Engineer: The target is an actophorin-like protein from Ruditapes philippinarum.

Target sequence: MASGVKANSECKKVFEKLMRPETSHVKDEGEEEIGRFVIMKLNENNSEIIVEYKSKPEETFDDFRALMDAAAKAGEGRYAFYDVLKSDQDEKAHKGAKGDMAMIVWCSDEECGIKQKMLYSSSKSALKKACTGFKKEFQVNDLADLTLEELQSKFKK

Starting minibinder: GLSEEEYEELVEAFESGENYREIMLRLAELIEEREEEGMSEEEKEEFANLFDKLLNAYDRFQDSEEGEDREEARDNFFEAFKEILRALMQ

This is the structural model for those sequences.
């Protein structure tokens, strides 16, 4: 039983859309496509994990990295799911090929305080229970480590 | 610094096993209070290292399998938790 934190039902719904292959995606009327990542966060009173941002199809890892950096500049951690393609060639080609889904726990050592680190570490199990089937979880604490090369390397190991 | 009574209360809360999230948040508050009172550069480095050790032990505990692996992971987590408490008592 999760004590004091839960994942909002939107988290699972959005994650499942992100996990679908592009060729098999069934869209509801009026619903926009989700790109390759979503960002989630703890709500104001830290009782619930909510969807903060759903990427647009054209958004890249650089766009994702900028959003995560903005959160760190505000002294806050984040969770994210990113569909990491297996090679730099696939990423540069922007193919619709399916990659491996990474769960990223983001909390900058330089910019986040101890309370933020504790909150995101202690709450992640609630998100993992709601969003199952991702390939690997990554704890990232430094913007320099938040790179496609690092994520791709860790999937090969 | 942290009193002996506060130490025993936090240890008892940890041993109950009912709400690690609340206990971890309380510990973070205590460290922040110590920081507001002022820390030397050596103290800052000590607490940063202890805190990283605690978070790693907690991650291993959360990912552990039932049985001896989980019991050992919990013991390591408990020792890391107590190590920070002892540093706070200084």
């Amino acid at each position: 039983m999760a004590s004091g934190v839960k994942a909002n039902s939107e988290c699972k719904k959005v994650f499942e859309k992100l996990m679908r292959p592009e060729t098999s995606h069934v869209k509801d009327e009026g619903e926009e496509e989700i790109g390759r990542f979503v960002i989630m966060k703890l709500n104001e009173n830290n009782s619930e994990i909510i969807v903060e941002y759903k990427s647009k199809p054209e958004e890249t890892f650089d766009d994702f990295r900028a959003l995560m950096d903005a959160a760190a500049k505000a002294g806050e951690g984040r969770y994210a799911f990113y569909d990491v393609l297996k090679s730099d060639q696939d990423e540069k080609a922007h193919k619709g090929a399916k990659g491996d889904m990474a769960m990223i726990v983001w909390c900058s050592d330089e910019e986040c305080g101890i309370k933020q680190k504790m909150l995101y570490s202690s709450s992640k199990s609630a998100l993992k229970k709601a969003c199952t089937g991702f390939k690997k979880e990554f704890q990232v604490n430094d913007l320099a480590d938040l790179t496609l090369e690092e994520l791709q390397s860790k999937f090969k190991k | 610094g942290l009193s002996e009574e506060e130490y025993e209360e936090l240890v008892e809360a940890f041993e109950s096993g009912e709400n690690y999230r609340e206990i971890m948040l309380r510990l973070a508050e205590l460290i922040e209070e110590r920081e507001e009172e002022g820390m030397s550069e050596e103290e800052k480095e000590e607490f940063a290292n202890l805190f990283d050790k605690l978070l790693n032990a907690y991650d291993r505990f959360q990912d552990s399998e039932e049985g001896e692996d989980r019991e050992e992971a919990r013991d390591n987590f408990f020792e890391a938790f107590k190590e920070i408490l002892r540093a706070l008592m200084q």

Analyst: Every structure and every effect on binding here is a computed prediction, not a measurement.

Engineer: Does L25H+E32N improve or worsen binding?

Analyst: It is predicted to worsen it greatly. In the starting design, binder Leu25 rests against target Met118 and Leu119, and binder Glu32 hydrogen-bonds to the backbone of target Lys115. The candidate has no reliable placement, but polar histidine plausibly suits that greasy patch poorly. The start remains the incumbent.

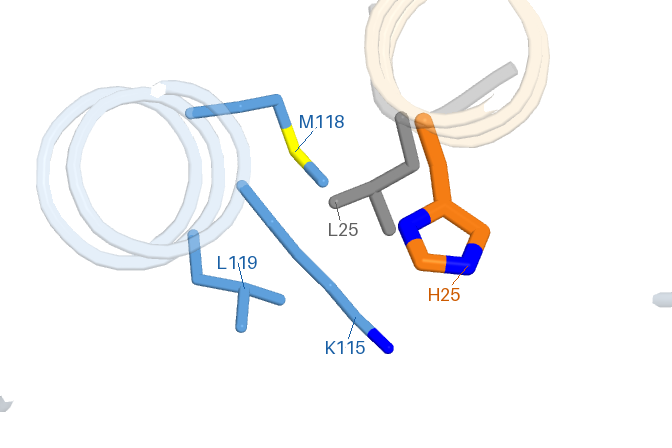
L25H near target Lys115, Met118 and Leu119, with the old side chain gray, the new one orange and target residues blue. Here and below, any dashes link polar atoms that lie close in one sampled model; the discussion ignores those that don't recur across predictions.

Engineer: Is E18M+Q62M a stronger or weaker binder than the incumbent?

Analyst: Neither; it is modelled as about on par, so it isn't kept. Binder loop position 18 makes no lasting contact with either side chain. Binder Gln62 only grazes target Ser121, Lys124 and Ser125, and methionine just brushes Ser125.

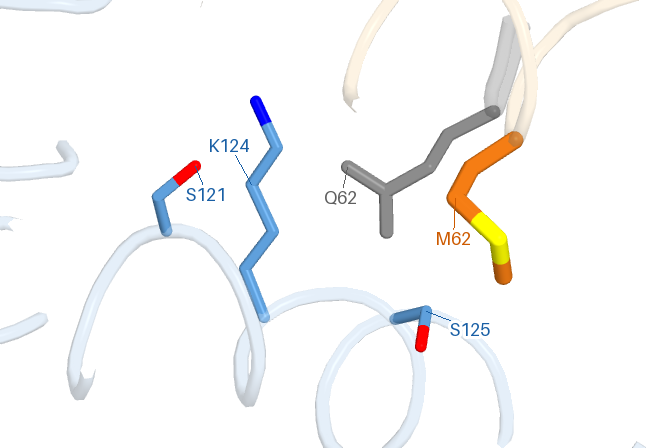
Q62M beside target Ser121, Lys124 and Ser125.

Engineer: Would L25K+E32D disrupt binding?

Analyst: Yes, predicted binding suffers, and the incumbent stays. The candidate cannot be placed with confidence. I infer that lysine's charge is unwelcome beside target Met118 and Leu119, while the shorter aspartate may not reach the Lys115 backbone.

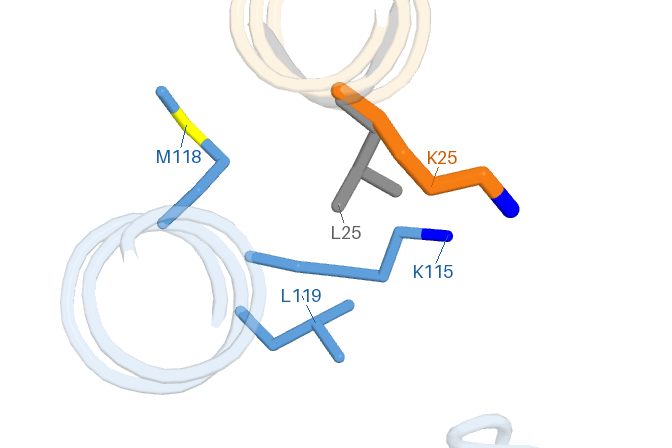
L25K with target Lys115, Met118 and Leu119.

Engineer: Does K44R+R60A help or hurt?

Analyst: Neither; it looks neutral in the prediction and is set aside. Both positions lie on the binder's third helix, without steady target contact before or after.

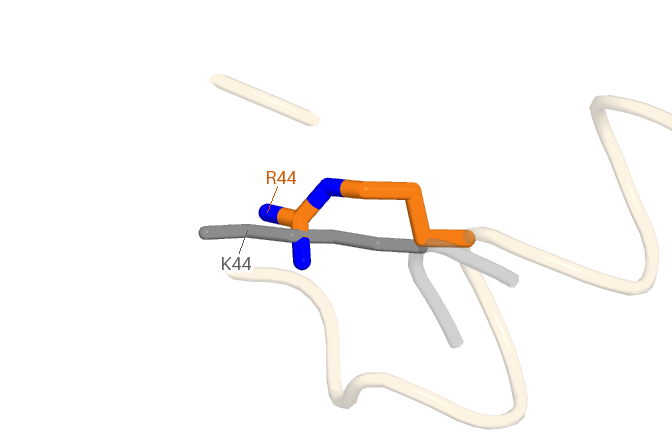
K44R, with no target residue close enough to draw.

Engineer: Is E32I+Q62Y stronger or weaker?

Analyst: About level, as computed, so the incumbent stands. Binder Ile32 gives up glutamate's hydrogen bond and only skims target Lys115, while binder Tyr62 now leans on target Ser125. The loss and gain may cancel, or both may be small.

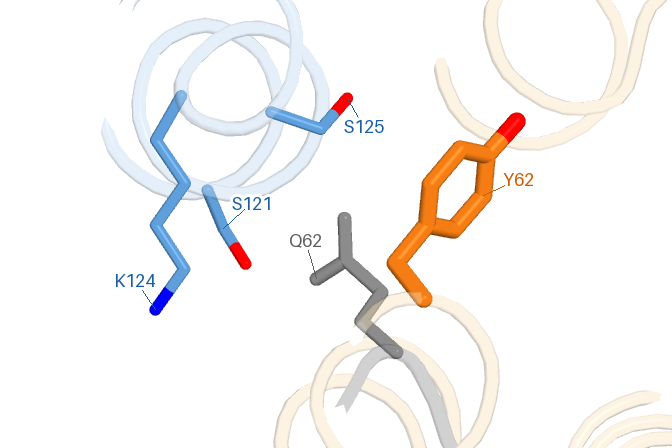
Q62Y near target Ser121, Lys124 and Ser125.

Engineer: Would R21Y+A28L disrupt binding?

Analyst: Yes, severely in the prediction, and it is dropped. Binder Arg21 lies against target Val5 and Ser122, hydrogen-bonding to Ser122, Ser123 and the Asn46 backbone. Binder Ala28 nestles against target Ile114 and Met118. No dependable complex emerges; tyrosine probably cannot reproduce arginine's bonds, and leucine may crowd a tight spot.

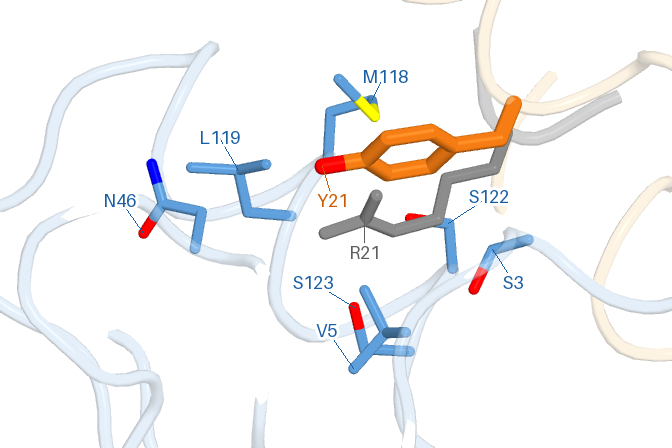
R21Y among target residues including Val5, Asn46, Ser122 and Ser123.

Engineer: Does E29Y+D59E improve or worsen binding?

Analyst: It worsens predicted binding and isn't kept. Binder Glu29 forms a salt bridge with target Lys115, whereas tyrosine finds no stable partner. Binder Glu59 retains aspartate's bridge to target Lys124 and presses against it, but sits near the negative target Glu137. The lost bridge or that repulsion could be responsible.

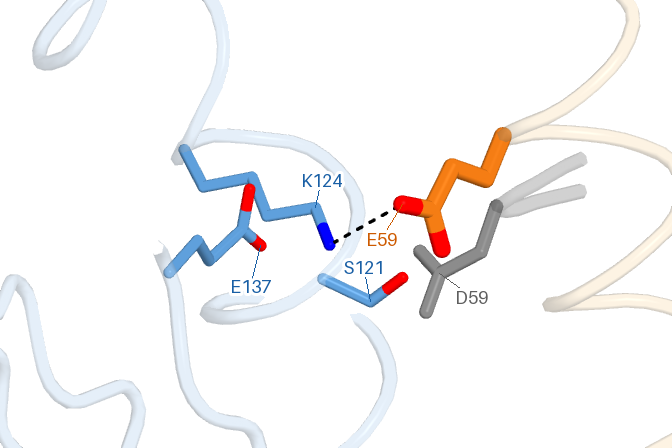
D59E with target Ser121, Lys124 and Glu137.

Engineer: Is I23V+E42R stronger or weaker than the incumbent?

Analyst: Neither; similar binding is expected, so nothing carries forward. These positions, on the binder's second and third helices, have no persistent target contact in either form. Binder Arg21 picks up contact with target Ser3, without evident benefit.

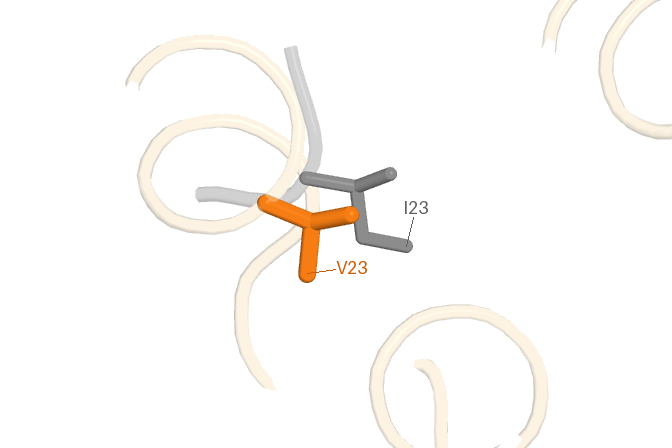
I23V, with no target residue near enough to show.

Engineer: Would L30K+I84L disrupt binding?

Analyst: No, it enhances predicted binding and becomes the incumbent. Neither position, on the binder's second and fourth helices, holds a target contact before or after. Elsewhere, binder Arg21 meets target Ser3, and binder Gln62 gains a hydrogen bond to the target Ser121 backbone. The effect may be indirect; the contacts don't settle it.

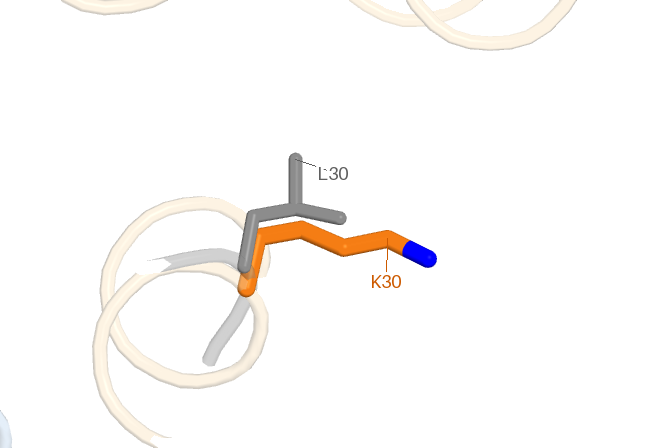
L30K, with no target residue within drawing range.

Engineer: Does I31L+D59S improve or worsen binding?

Analyst: It improves it in the model, and both changes are kept. Binder Leu31 sits against target Ile114, as isoleucine does. Binder Ser59 replaces the salt bridge to target Lys124 with a hydrogen bond and removes a negative charge near Glu137. Binder Glu32 and Leu55 also gain contact with target Ile114 and Met118, respectively. Less repulsion and better packing are both plausible contributors.

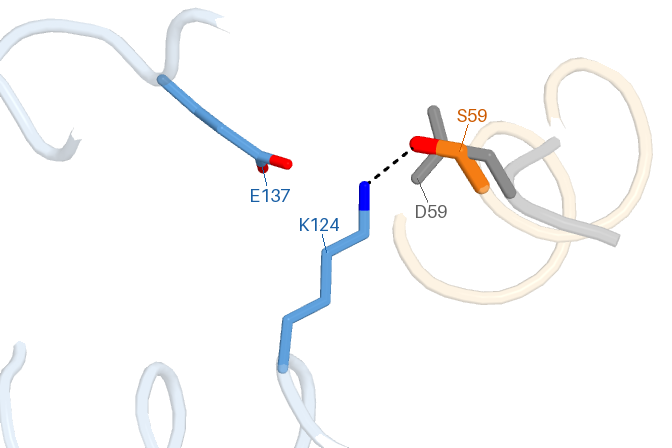
D59S beside target Lys124 and Glu137.

Engineer: Is M24Q+L25V stronger or weaker?

Analyst: Much weaker, by prediction, so it is dropped. Binder Gln24 preserves methionine's contact with target Met118, but binder Val25 reaches only Leu119, where leucine touches both. Binder Gln62 loses its bond to target Ser121, although binder Glu32 gains packing against target Lys115. Reduced hydrophobic coverage may contribute, but these shifts hardly explain so large a fall.

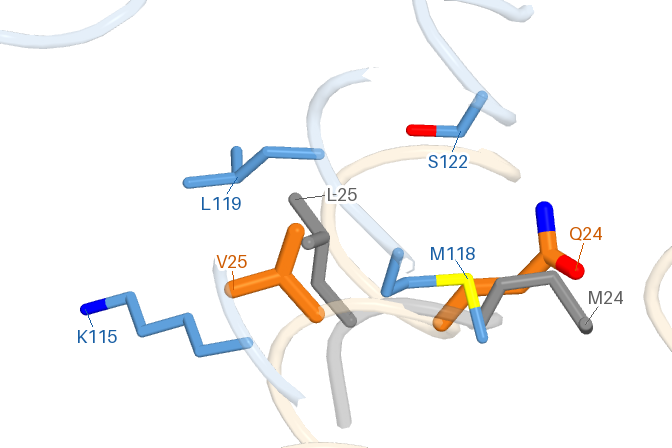
M24Q+L25V near target Lys115, Met118, Leu119 and Ser122.

Engineer: Would R21L+F51L disrupt binding?

Analyst: Yes, computed binding weakens, and the incumbent holds. Binder Leu21 touches target Ser3 and Ser122 but lacks arginine's hydrogen bonds to Asn46 and Ser123. Binder Leu51 keeps target Ile114 and Met118 but loses phenylalanine's reach to Lys117. Nearby, target Met118 loses binder Leu25 and Leu55 while gaining Leu27. Either change could carry the cost.

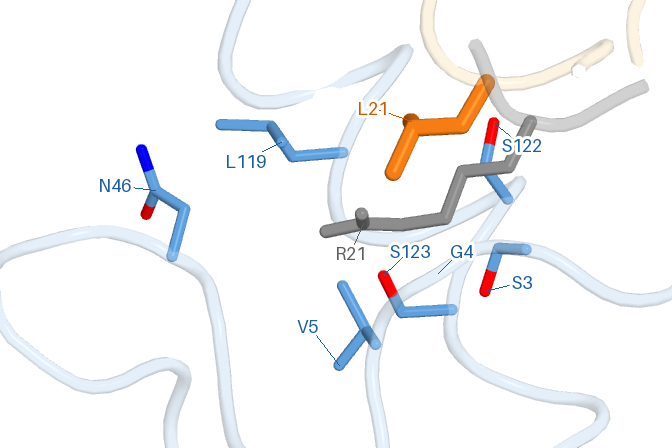
R21L among target residues including Ser3, Val5, Asn46, Ser122 and Ser123.

Engineer: Does M24N+L25I help or hurt?

Analyst: It helps predicted binding and becomes the incumbent. Binder Asn24 still contacts target Met118, while binder Ile25 keeps Leu119 and lets go of Met118. Binder Arg21, Ala28 and Glu29 gain packing against target Ser3, Ile114 and Lys115, respectively. The changed residues have the same partners as in M24Q+L25V, so the difference may lie in fit: isoleucine retains leucine's bulk, and the shorter asparagine may let the helix settle closer.

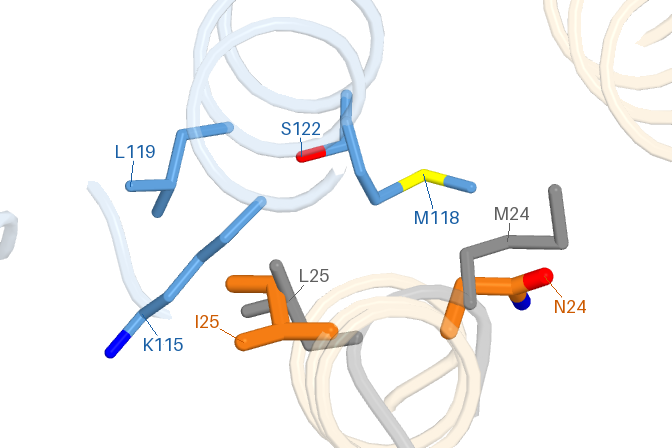
M24N+L25I near target Lys115, Met118, Leu119 and Ser122.

Engineer: Is A28R+D63Q stronger or weaker?

Analyst: Far weaker as modelled, and it is discarded. In the incumbent, binder Ala28 fits against target Ile114 and Met118, and binder Asp63 forms a salt bridge with target Lys128, close to Glu137. Without a trustworthy structure for the candidate, I can only infer that bulky, charged arginine disturbs the hydrophobic fit, while neutral glutamine forfeits the bridge.

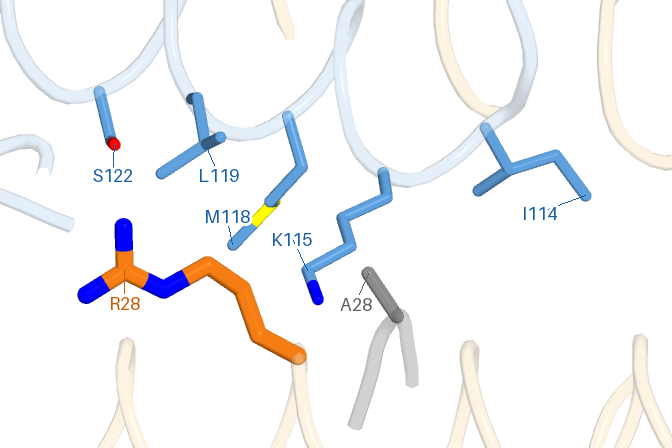
A28R with target Ile114, Lys115, Met118, Leu119 and Ser122.

Engineer: Would E36A+Q62E disrupt binding?

Analyst: No, predicted binding looks undisturbed, and the incumbent stays. Binder position 36 has no steady partner either way. Binder Glu62 remains against target Ser125 and hydrogen-bonds to it, replacing glutamine's bonds to the Ser121 and Ser122 backbones. This site seems accommodating.

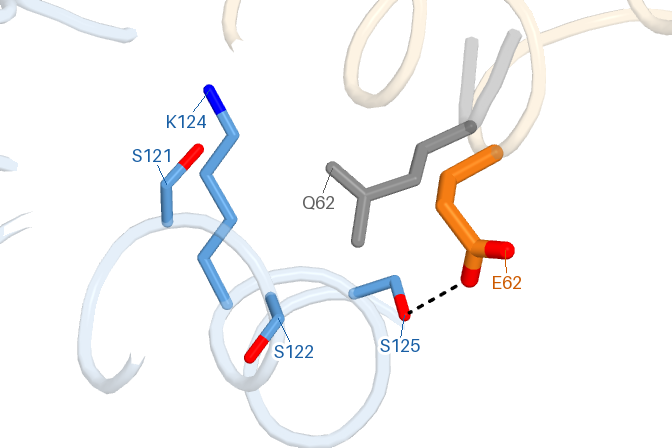
Q62E beside target Ser121, Ser122, Lys124 and Ser125.

Engineer: Does F51Y+D63E improve or worsen binding?

Analyst: It is predicted to worsen it sharply and isn't kept. The candidate's position on the target is uncertain. Binder Phe51 lies against target Ile114, Lys117 and Met118, where an added hydroxyl might be buried without a partner. Lengthening binder Asp63 could also strain its bridge to target Lys128 or bring its charge nearer Glu137.

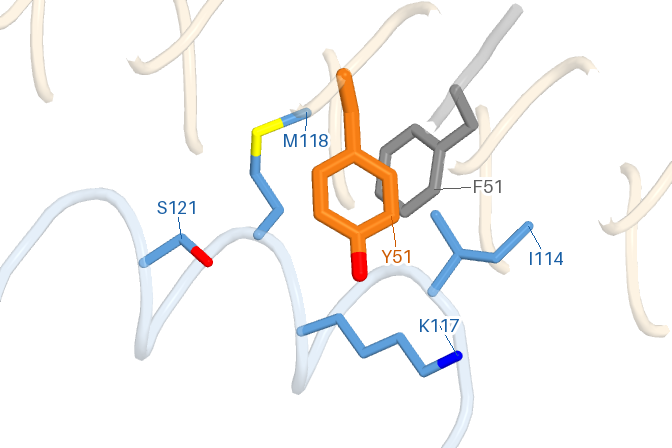
F51Y among target Ile114, Lys117, Met118 and Ser121.

Engineer: Which design is best overall?

Analyst: The one carrying M24N+L25I+L30K+I31L+D59S+I84L. It is predicted to bind far better than the start, with a confidently modelled interface.

Final sequence: GLSEEEYEELVEAFESGENYREINIRLAEKLEEREEEGMSEEEKEEFANLFDKLLNAYSRFQDSEEGEDREEARDNFFEAFKELLRALMQ

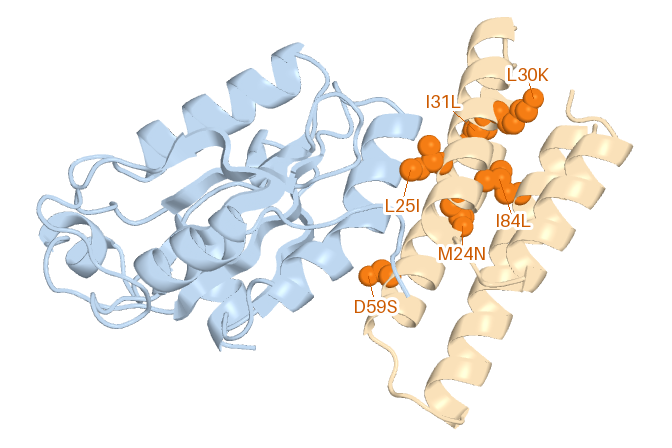
The final complex, with the target pale blue, the binder pale orange and side chains that differ from the start as orange spheres.

Engineer: What does this target want from a binder?

Analyst: The predictions favor close, mostly hydrophobic coverage of target Ile114, Met118 and Leu119. The binder's second helix supplies Ile25, small Ala28 and Leu31, with polar Asn24 accommodated alongside. Its third helix adds Phe51, Leu54, Leu55 and Tyr58.

Around that patch, they favor binder Arg21 for hydrogen bonds to target Ser123 and the Gly4 and Asn46 backbones. Acidic binder Glu29 and Asp63 pair with target Lys115 and Lys128, and binder Glu32 bonds to the target backbone at Ile114 and Lys115. Small, neutral binder Ser59 engages target Lys124 without repelling Glu137, while binder position 62 accepts varied side chains.

Because the changes come in pairs, individual blame is uncertain. Still, the predictions argue against a binder with bulk at 28, histidine, lysine or valine at 25, a longer acid at 59, or replacements for Arg21, Glu29, Phe51 and Asp63.